# Reading a nanobody interface on a bacterial adenylyltransferase

## The target and its site

The target is nicotinate-nucleotide adenylyltransferase from Terriglobia, an enzyme of NAD biosynthesis; the sequence shown may be one domain of it. The binder is a nanobody, and both chains are numbered sequentially from their first residue.

Target sequence: MEFVLGGAPDSERVAILAGSFNPPTIAHMQLVDAARAHADEVLCVLPRVFPHKHYFGATMQQRLEMLRTLGLSVALSEKGLFADIAQEVRVHYPRLKELSFLCGADAAERILTWDYGDPHFAHRMLRHFNLLVAPRGSAFIPQEDFVQHVLPLDIGDDYHAVSSSEVRERVRSNQPWEHLVPPPIVEHVRSIYS

Starting binder sequence: QVQLQESGGGLVQAGGSLRLSCAASGRASSSYDMGWFRQAPGKEREFVAAVNRNGSLTYYADSVKGRFTISRDNAKNTVFLQMNSLKPEDTAVYYCAGLLIGSDIREDDNYDYWGKGTQVTVSS

Modelled complex:
């Protein structure tokens, strides 16, 4: 794992937002802002390699610049699994007491079905971190045996689950999009995706 | 390295059926979620269907719901897309893709591995 921006090593509570940020959206920022109740630092984790350079989208350098403009902590990982990312993060934060991953409700549903041939895999994985889950209409409510480690994010009624692909499509088709990205990166988005 | 290879594409009349296969190699397919995307000439690549790592959860675009069925056989490292009641608007190159990270399964940019695609042509 390579820390590009931030990553204060004395942080005791870290929340991870894993994604591609192509571009960052207001949905990403609402997750980050809500995570402040659970974490001293929110760390954006991007994959080091993007397999489809030839499609519309920001380069890694352009994504890092947008995240820098938003004042977000950023790391690059070659790992895809949350358990592997969590291990890399613990090496950087020797005082870490709590580790959480931020995700949407659909992602949480999939993560909780991870078994790798063992029906208790998700339970063992959640001994090492919590999930902080965005609402889908209402608060995400996990099965009883997950309630200690799968926590709903309190974003209130104004959560807008806009995707990066929706933003890209609107920019390309000249539909209104500026309200779907954080204000500091509006000009970056216009320049990159037009 | 994961390599994905699609097969089963071809020419079919409207109302017909095709079954696409995606064979995976390098890493066990149970290690990632799998998706199908398609791209018609002059159009954006779009989400078609996805299935989680153990096959228990499936996702479909509204345009294919009820007509297409995604499934997987992890013992064979293979994902299938059964396409029934095909329409001319289903004509596209179909791509198989693998998702490692727990992010939005409908977002193409989140997918780490991609096949080369297989052509499906639906004649009227």
């Amino acid at each position: 794992m390579e820390f590009v921006l931030g990553g204060a090593p004395d942080s005791e509570r870290v929340a991870i937002l894993a994604g591609s940020f192509n571009p960052p959206t207001i949905a990403h920022m609402q997750l980050v802002d809500a995570a402040r109740a659970h974490a001293d630092e929110v760390l954006c984790v991007l994959p080091r390699v993007f397999p489809h350079k030839h499609y519309f989208g920001a380069t890694m350098q352009q994504r890092l610049e947008m995240l820098r403009t938003l004042g977000l902590s950023v790391a690059l990982s070659e790992k895809g699994l949350f358990a592997d990312i969590a291990q890399e993060v613990r090496v950087h934060y020797p005082r870490l007491k709590e580790l959480s991953f931020l995700c949407g409700a659909d992602a949480a549903e999939r993560i909780l079905t991870w078994d790798y041939g063992d029906p208790h895999f998700a339970h063992r994985m959640l001994r090492h971190f919590n999930l902080l889950v965005a609402p889908r209409g209402s608060a995400f409510i996990p099965q009883e045996d997950f309630v200690q480690h799968v926590l709903p994010l309190d974003i209130g009624d104004d959560y807008h689950a806009v995707s990066s692909s929706e933003v890209r499509e609107r920019v390309r088709s000249n539909q209104p999009w500026e309200h779907l990205v954080p204000p500091p990166i509006v000009e970056h988005v216009r320049s990159i995706y037009s | 390295q994961v390599q994905l290879q699609e097969s089963g594409g071809g020419l079919v009349q409207a109302g017909g059926s095709l079954r696409l296969s995606c064979a995976a190699s390098g890493r066990a397919s149970s290690s990632y979620d799998m998706g199908w995307f398609r791209q018609a000439p002059g159009k954006e690549r779009e989400f078609v269907a996805a299935v989680n790592r153990n096959g228990s959860l499936t996702y479909y675009a509204d345009s294919v719901k009820g007509r297409f069925t995604i499934s997987r056989d992890n013992a064979k490292n293979t994902v299938f897309l059964q396409m029934n009641s095909l329409k001319p608007e289903d004509t596209a190159v179909y791509y198989c893709a693998g998702l490692l990270i727990g992010s939005d399964i409908r977002e193409d940019d989140n997918y780490d591995y991609w096949g080369k695609g297989t052509q499906v042509t639906v004649s009227s």

The site mixes charge and grease. The target offers the basic residues Arg63, Arg110 and Arg168, the acidic Asp106 and Glu109, small loop residues such as Gly19 and Ser20, and nonpolar or aromatic patches that include Ala18, Phe56, Phe82 and Trp114.

Every effect reported here comes from a structure prediction model's score for the interface; the structures are computed as well, and nothing has been measured. Each variant is built on the best design so far, and its mutations are kept only if it is predicted to be better.

## CDR1 and the middle of CDR3

What happens when p.Ser31Asn in CDR1 is combined with p.Ile101Ser in CDR3, trading a greasy side chain for a small polar one?

Prediction: this variant is predicted to bind better, and both mutations are carried forward. Ser31 makes only slight contact with the target, whereas Asn31 rests against the target's Tyr116 and its backbone hydrogen-bonds there. Residue 101 moves from the target's Ala18 to Phe82. Nearby, the backbone of binder Gly102 gains a hydrogen bond to the target's Arg110. The added polar contacts may help, but the two mutations are not separated.

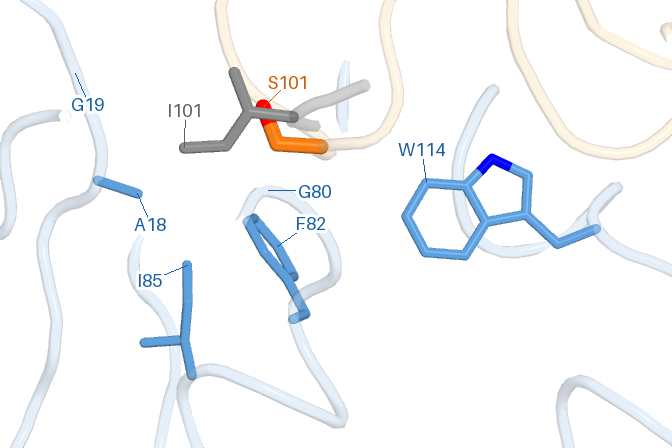
Close-up of p.Ile101Ser with target residues including Ala18, Gly80 and Phe82; the old side chain is gray, the new one orange and the target blue. Throughout, dashed lines are the polar contacts of just the one model drawn; the text counts only contacts that most of the models share.

How does the interface respond to p.Asn52Ser in CDR2 together with p.Gly102Gln in CDR3, one side chain shrinking and the other appearing?

Prediction: computed binding stays about the same, so neither mutation is kept. Asn52 touches the target's Arg110 and hydrogen-bonds to Thr113; Ser52 keeps only the first contact. Gln102 reaches the target's Leu81, Phe82 and Ile111 and hydrogen-bonds to Tyr116. Gains at one position may offset losses at the other.

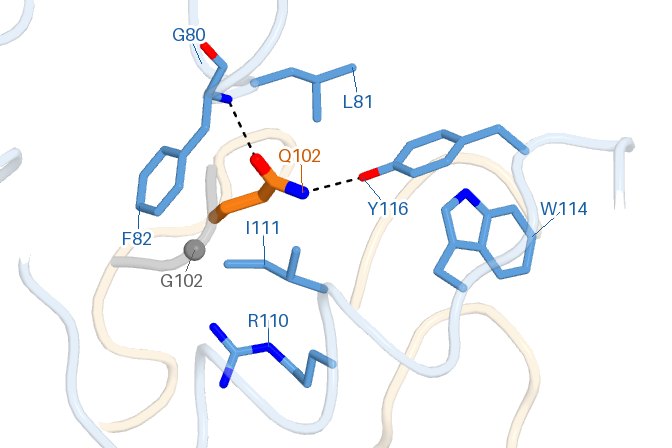
Close-up of p.Gly102Gln with target residues including Gly80, Phe82, Ile111 and Tyr116.

Now take p.Asp33Gly in CDR1 and p.Leu100Ser in CDR3. What do a lost charge and a lost greasy side chain do together?

Prediction: this variant is predicted to weaken binding greatly, and the best design so far stands. Asp33 forms a salt bridge with the target's Arg110, and Leu100 lies against Gly80 and Leu81. In the variant, neither new residue is placed reliably. Glycine cannot replace the acid's charge, a likely part of the loss, though the pair is tested only together.

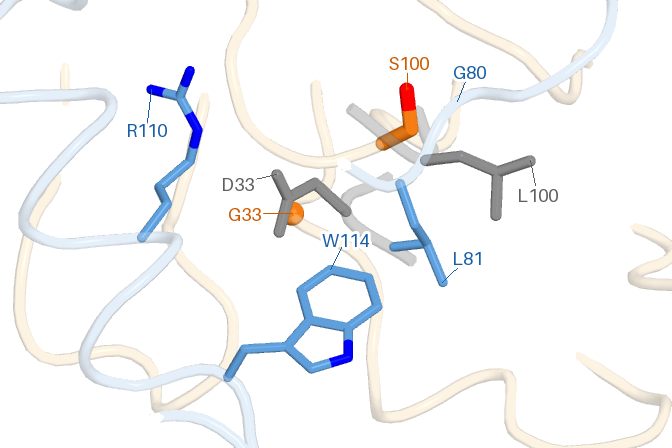
Close-up of p.Leu100Ser and p.Asp33Gly with the target's Gly80, Leu81, Arg110 and Trp114.

## Around the target's Arg110

Within CDR3, p.Ser103Lys adds a positive charge and p.Asp104Val removes a negative one. What follows?

Prediction: computed binding goes down sharply, and neither mutation is kept. Lys103 still touches the target's Ala18, and its backbone still bonds to Arg110, but the side-chain hydrogen bond from Ser103 to the backbone of Ala18 is gone. So is the bond from Gly102's backbone to Arg110. Position 104 makes only slight contact either way. Making the loop more positive beside an arginine probably hurts.

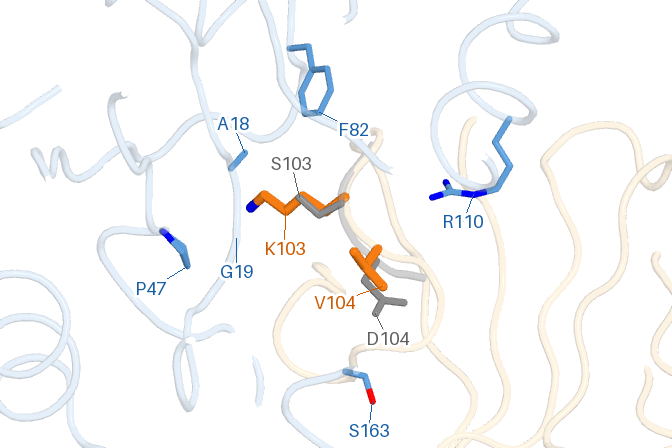
Close-up of p.Ser103Lys and p.Asp104Val with target residues including Ala18, Phe82, Arg110 and Ser163.

What if p.Tyr59Lys in CDR2 and p.Gly102Arg in CDR3 each bring in a basic side chain?

Prediction: the variant is expected to reduce affinity by a large margin, leaving the best design so far in place. Tyr59 lies against the target's Arg110, and Gly102 bonds to that same arginine through its backbone. Neither replacement has a dependable position in the model. Repulsion between like charges is a reasonable inference for both, with no way to divide the blame.

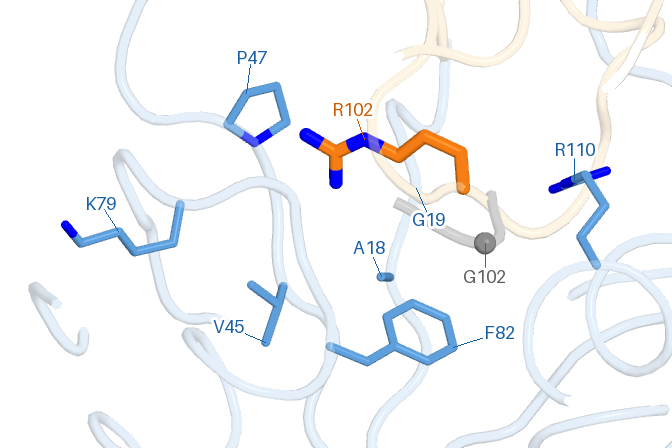
Close-up of p.Gly102Arg with target residues including Ala18, Lys79, Phe82 and Arg110.

Consider p.Arg27Leu in CDR1 with p.Asn52Phe in CDR2, where a large aromatic ring replaces a small amide. Which way does the prediction go?

Prediction: this variant is predicted to bind much worse and is set aside. Arg27 only grazes the target's Leu81, and Leu27 has no lasting contact. Phe52 covers Arg110, Thr113 and Trp114 of the target but gives up Asn52's hydrogen bond to Thr113. Elsewhere, binder Glu107 loses its contact with the target's Ser165. These changes do not account for so large a drop.

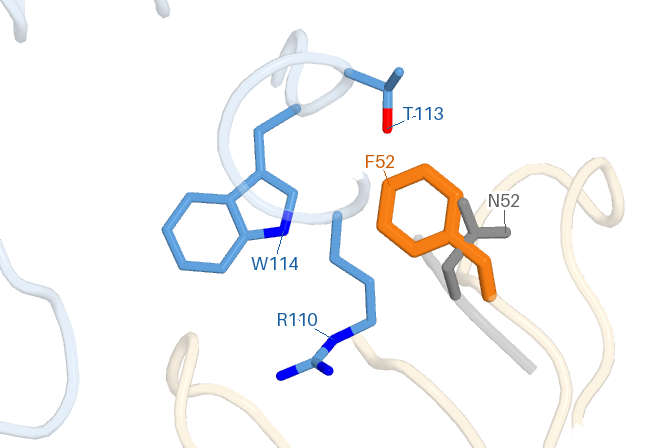
Close-up of p.Asn52Phe with the target's Arg110, Thr113 and Trp114.

## The acidic stretch of CDR3

In CDR3, p.Leu99Gln swaps a greasy side chain for a polar one, and p.Asp109Thr replaces an acid with a neutral residue. What is the effect?

Prediction: computed binding falls steeply, so the best design so far is unchanged. Position 99 touches the target's Arg110 only lightly before and after. Asp109 has more to lose: a salt bridge with the target's Arg63, a hydrogen bond to Asn22 and contact with Ser20. Thr109 retains just a hydrogen bond to Ser20. Losing the charge is the likelier cause.

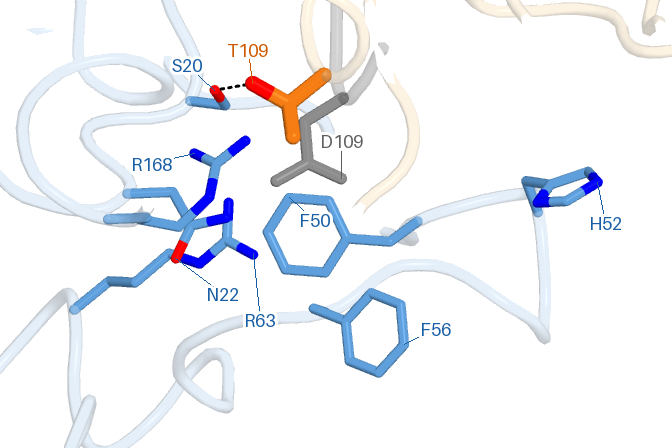
Close-up of p.Asp109Thr with target residues including Ser20, Asn22, Arg63 and Arg168.

Does a gentler exchange at that position fare differently, with p.Asp109Asn alongside p.Leu100Phe?

Prediction: no, the variant is predicted to weaken binding greatly, and it is not adopted. Asn109 is nearly the same size as aspartate, still touches the target's Ser20 and gains a hydrogen bond to His54, yet it has no charge to pair with Arg63. Phe100 keeps Leu81 but loses Gly80. The missing charge is again a plausible reason, although the larger ring may contribute.

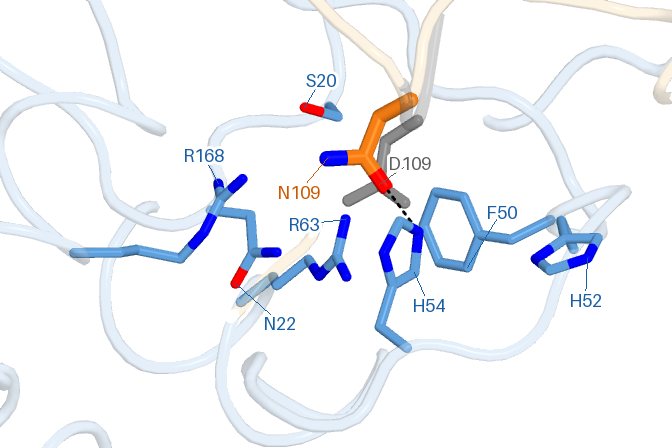
Close-up of p.Asp109Asn with target residues including Ser20, Asn22, His54 and Arg63.

## The far side of CDR3

Three CDR3 mutations arrive together: p.Gly102Gln, p.Asn110Leu and p.Asp112Glu. What do they do as a set?

Prediction: the set is expected to enhance affinity, and all three are carried forward. Gln102 contacts the target's Leu81, Phe82 and Ile111 and hydrogen-bonds to the backbone of Phe82. Leu110 settles against Gly19, Ser20 and Pro47, where Asn110 made slight contact. Glu112 reaches Phe50 and His52. Asn52's hydrogen bond to Thr113 disappears. Greater nonpolar contact may explain the gain, but no single mutation can claim it.

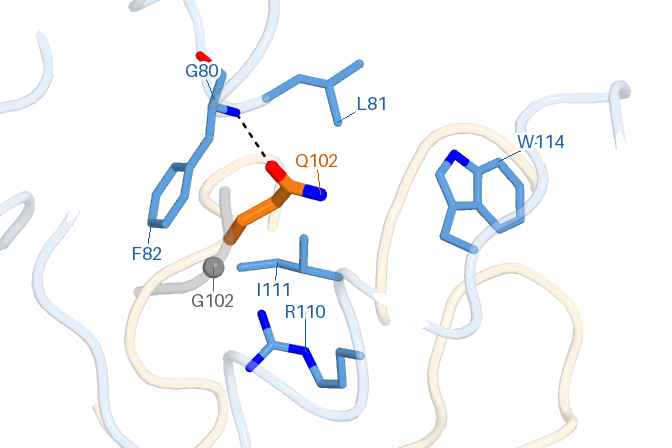
Close-up of p.Gly102Gln with target residues including Gly80, Phe82, Arg110 and Ile111.

What becomes of the interface with p.Arg53Glu in CDR2 plus p.Asp108Gln and p.Asp109Asn in CDR3?

Prediction: binding is predicted to be far weaker, and none of the three is kept. Arg53 lies against the target's Trp114, Asp108 pairs with Arg168, and Asp109 pairs with Arg63 while also contacting Ser20, Asn22, Lys53 and Phe56. All three replacements lack a trustworthy placement. Loss of charge at position 109 is a likely contributor.

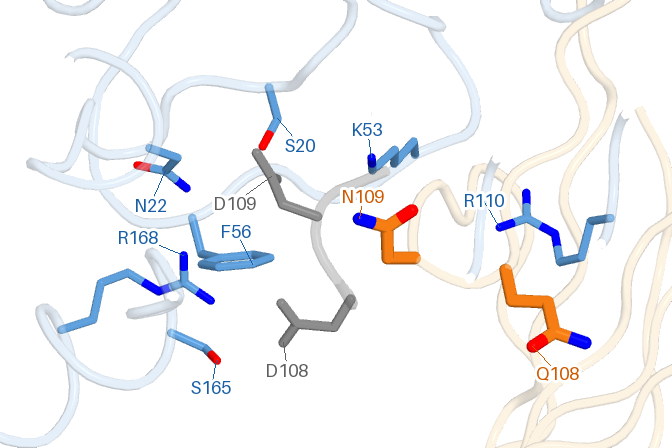
Close-up of p.Asp109Asn and p.Asp108Gln, laid onto the earlier design's pose, with target residues including Ser20, Lys53, Phe56 and Arg168.

Suppose p.Leu100Ala trims a side chain while p.Glu112Phe adds an aromatic ring, both in CDR3. Is that a fair trade?

Prediction: this variant is predicted to bind worse, so the best design so far remains. Ala100 keeps only light contact with the target's Gly80 and Leu81, while Phe112 exchanges Phe50 and His52 for Pro47 and Pro51. The smaller alanine covers less nonpolar surface, which may matter, but either mutation could be responsible.

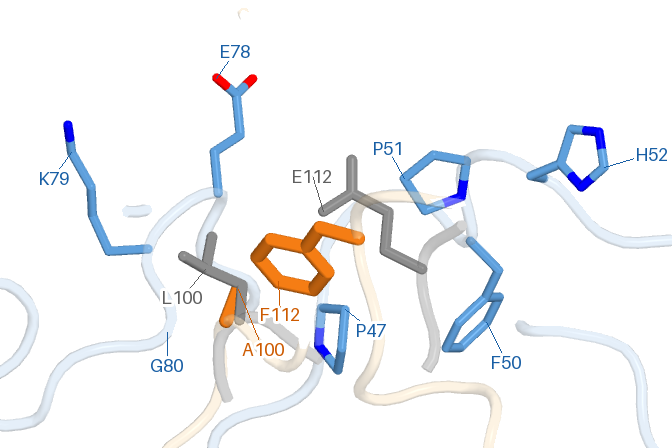
Close-up of p.Glu112Phe and p.Leu100Ala with target residues including Pro47, Phe50, Pro51 and Gly80.

And if p.Glu112Phe is paired instead with p.Ser101Gly, another CDR3 mutation?

Prediction: computed binding drops by a wide margin, and the pair is dropped. Position 101 has only slight contacts in both designs. Phe112 touches the target's Pro47 but leaves Phe50 and His52, and framework residue Glu44 loses its contact with Arg168. The contacts alone do not explain the size of this effect.

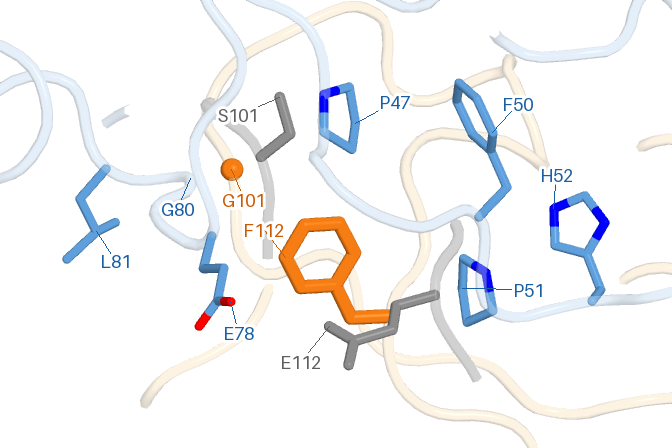
Close-up of p.Glu112Phe and p.Ser101Gly with target residues including Pro47, Phe50, His52 and Gly80.

Next, p.Ser103Ala and p.Asp108Val make two CDR3 positions nonpolar. What is the result?

Prediction: the variant is predicted to strengthen binding, and both mutations are carried forward. Ala103 still touches the target's Ala18 but loses Ser103's hydrogen bonds to Ala18 and Arg110. Val108 gives up a salt bridge with Arg168 and meets Phe56 instead. A nonpolar side chain suits that aromatic neighbor, a possible reason for the gain; the separate contributions are unknown.

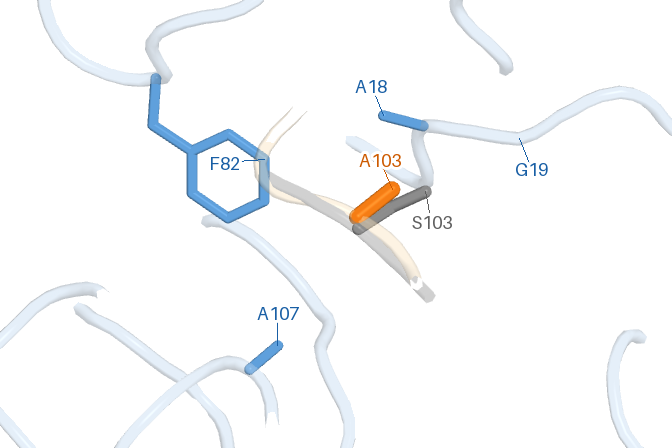
Close-up of p.Ser103Ala with the target's Ala18, Gly19, Phe82 and Ala107.

## CDR1 and CDR2 together

How do p.Asn31Tyr in CDR1 and p.Ser56Ala and p.Leu57Lys in CDR2 perform as a trio?

Prediction: the trio is expected to reduce affinity, and the best design so far is retained. Tyr31 gains only a light touch on the target's Tyr116, and Ala56 loses a similar one on Thr113. Lys57 forms a salt bridge with Glu109 but no longer rests against Arg110, as Leu57 does. Bringing a positive charge near that arginine may cost more than the new pairing returns.

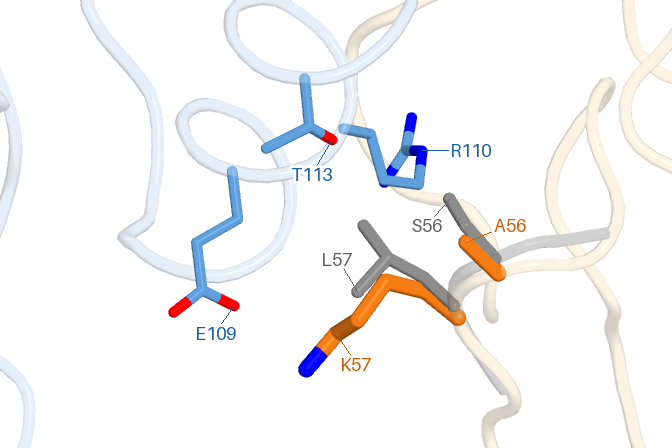
Close-up of p.Leu57Lys and p.Ser56Ala with the target's Glu109, Arg110 and Thr113.

## Back to CDR3, then across the paratope

In CDR3, p.Asp109Val makes an acid greasy and p.Tyr111Phe removes a hydroxyl. What does the model say?

Prediction: this variant is predicted to bind far worse, and neither mutation is kept. Asp109 forms salt bridges with both Lys53 and Arg63 of the target, while Tyr111 only brushes Lys53. Neither new side chain has a reliable position. Valine cannot pair with those basic residues, the likeliest reason for the fall.

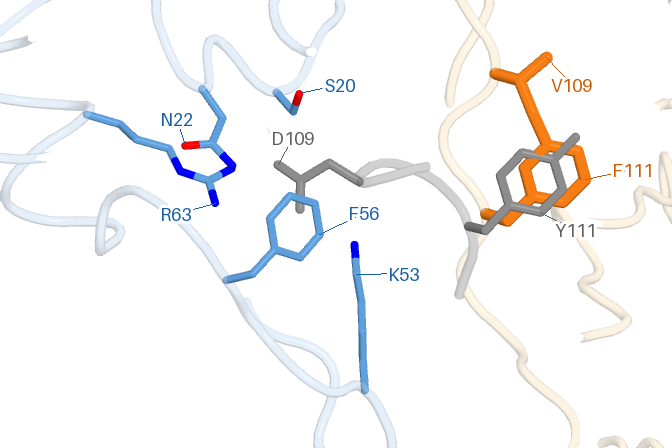
Close-up of p.Asp109Val and p.Tyr111Phe, laid onto the earlier design's pose, with the target's Ser20, Asn22, Lys53, Phe56 and Arg63.

What if p.Asp33Trp in CDR1 joins p.Ser101Leu and p.Glu107Asn in CDR3?

Prediction: computed binding goes down heavily, and the best design so far stays as it is. Trp33 meets the target's Trp114 but loses the salt bridge with Arg110. Leu101 gains contact with Ala18, Gly19 and Gly80, and Asn107 gains a hydrogen bond to Ser20. The whole pose shifts, however, and Asn52 leaves Arg110. Losing the Asp33 charge may contribute, but the shift blurs any single cause.

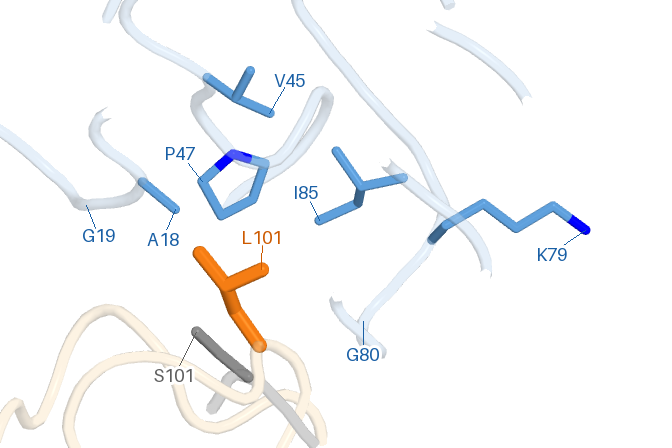
Close-up of p.Ser101Leu with target residues including Ala18, Gly19, Pro47 and Gly80.

## The final design

The overall best is the variant that added p.Ser103Ala and p.Asp108Val. It also carries p.Ser31Asn, p.Ile101Ser, p.Gly102Gln, p.Asn110Leu and p.Asp112Glu, and it is predicted to bind far better than the starting design.

Final binder sequence: QVQLQESGGGLVQAGGSLRLSCAASGRASSNYDMGWFRQAPGKEREFVAAVNRNGSLTYYADSVKGRFTISRDNAKNTVFLQMNSLKPEDTAVYYCAGLLSQADIREVDLYEYWGKGTQVTVSS

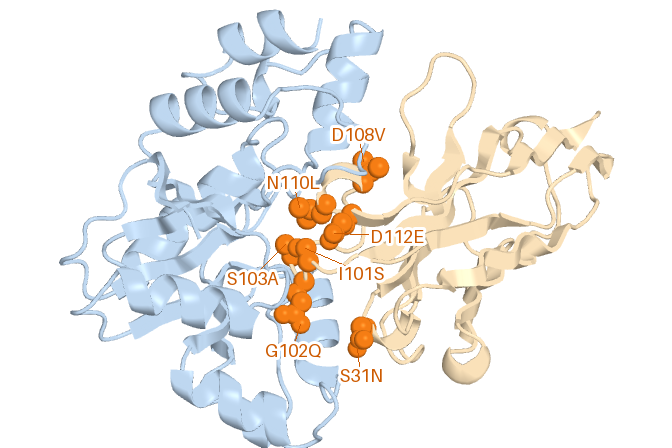
The whole final complex, with the target pale blue, the binder pale orange and the side chains that differ from the start shown as orange spheres.

## What this target wants from a binder

The predictions favor an acid at binder position 109, facing the target's Arg63 and Lys53. Threonine, asparagine and valine there all appear in much weaker variants, though always with other mutations. Asp33, paired with the target's Arg110, follows the same pattern: glycine and tryptophan both come with large losses.

Around Arg110, the predictions favor keeping Leu57 and Tyr59 and avoiding added positive charge. Lysine at 57, 59 or 103 and arginine at 102 all occur in weaker variants.

Along CDR3, leucine is the best choice seen at position 100; serine, phenylalanine and alanine all accompany losses. Glutamine at 102 and leucine at 110 belong to a favorable set, as do alanine at 103 and valine at 108, where a nonpolar side chain can meet Phe56. Glutamate at 112 looks safer than phenylalanine. Serine at 101 is part of an improvement, while glycine and leucine there appear in weaker variants. Since these mutations were never tested singly, each lesson is a lead to check, not a settled rule.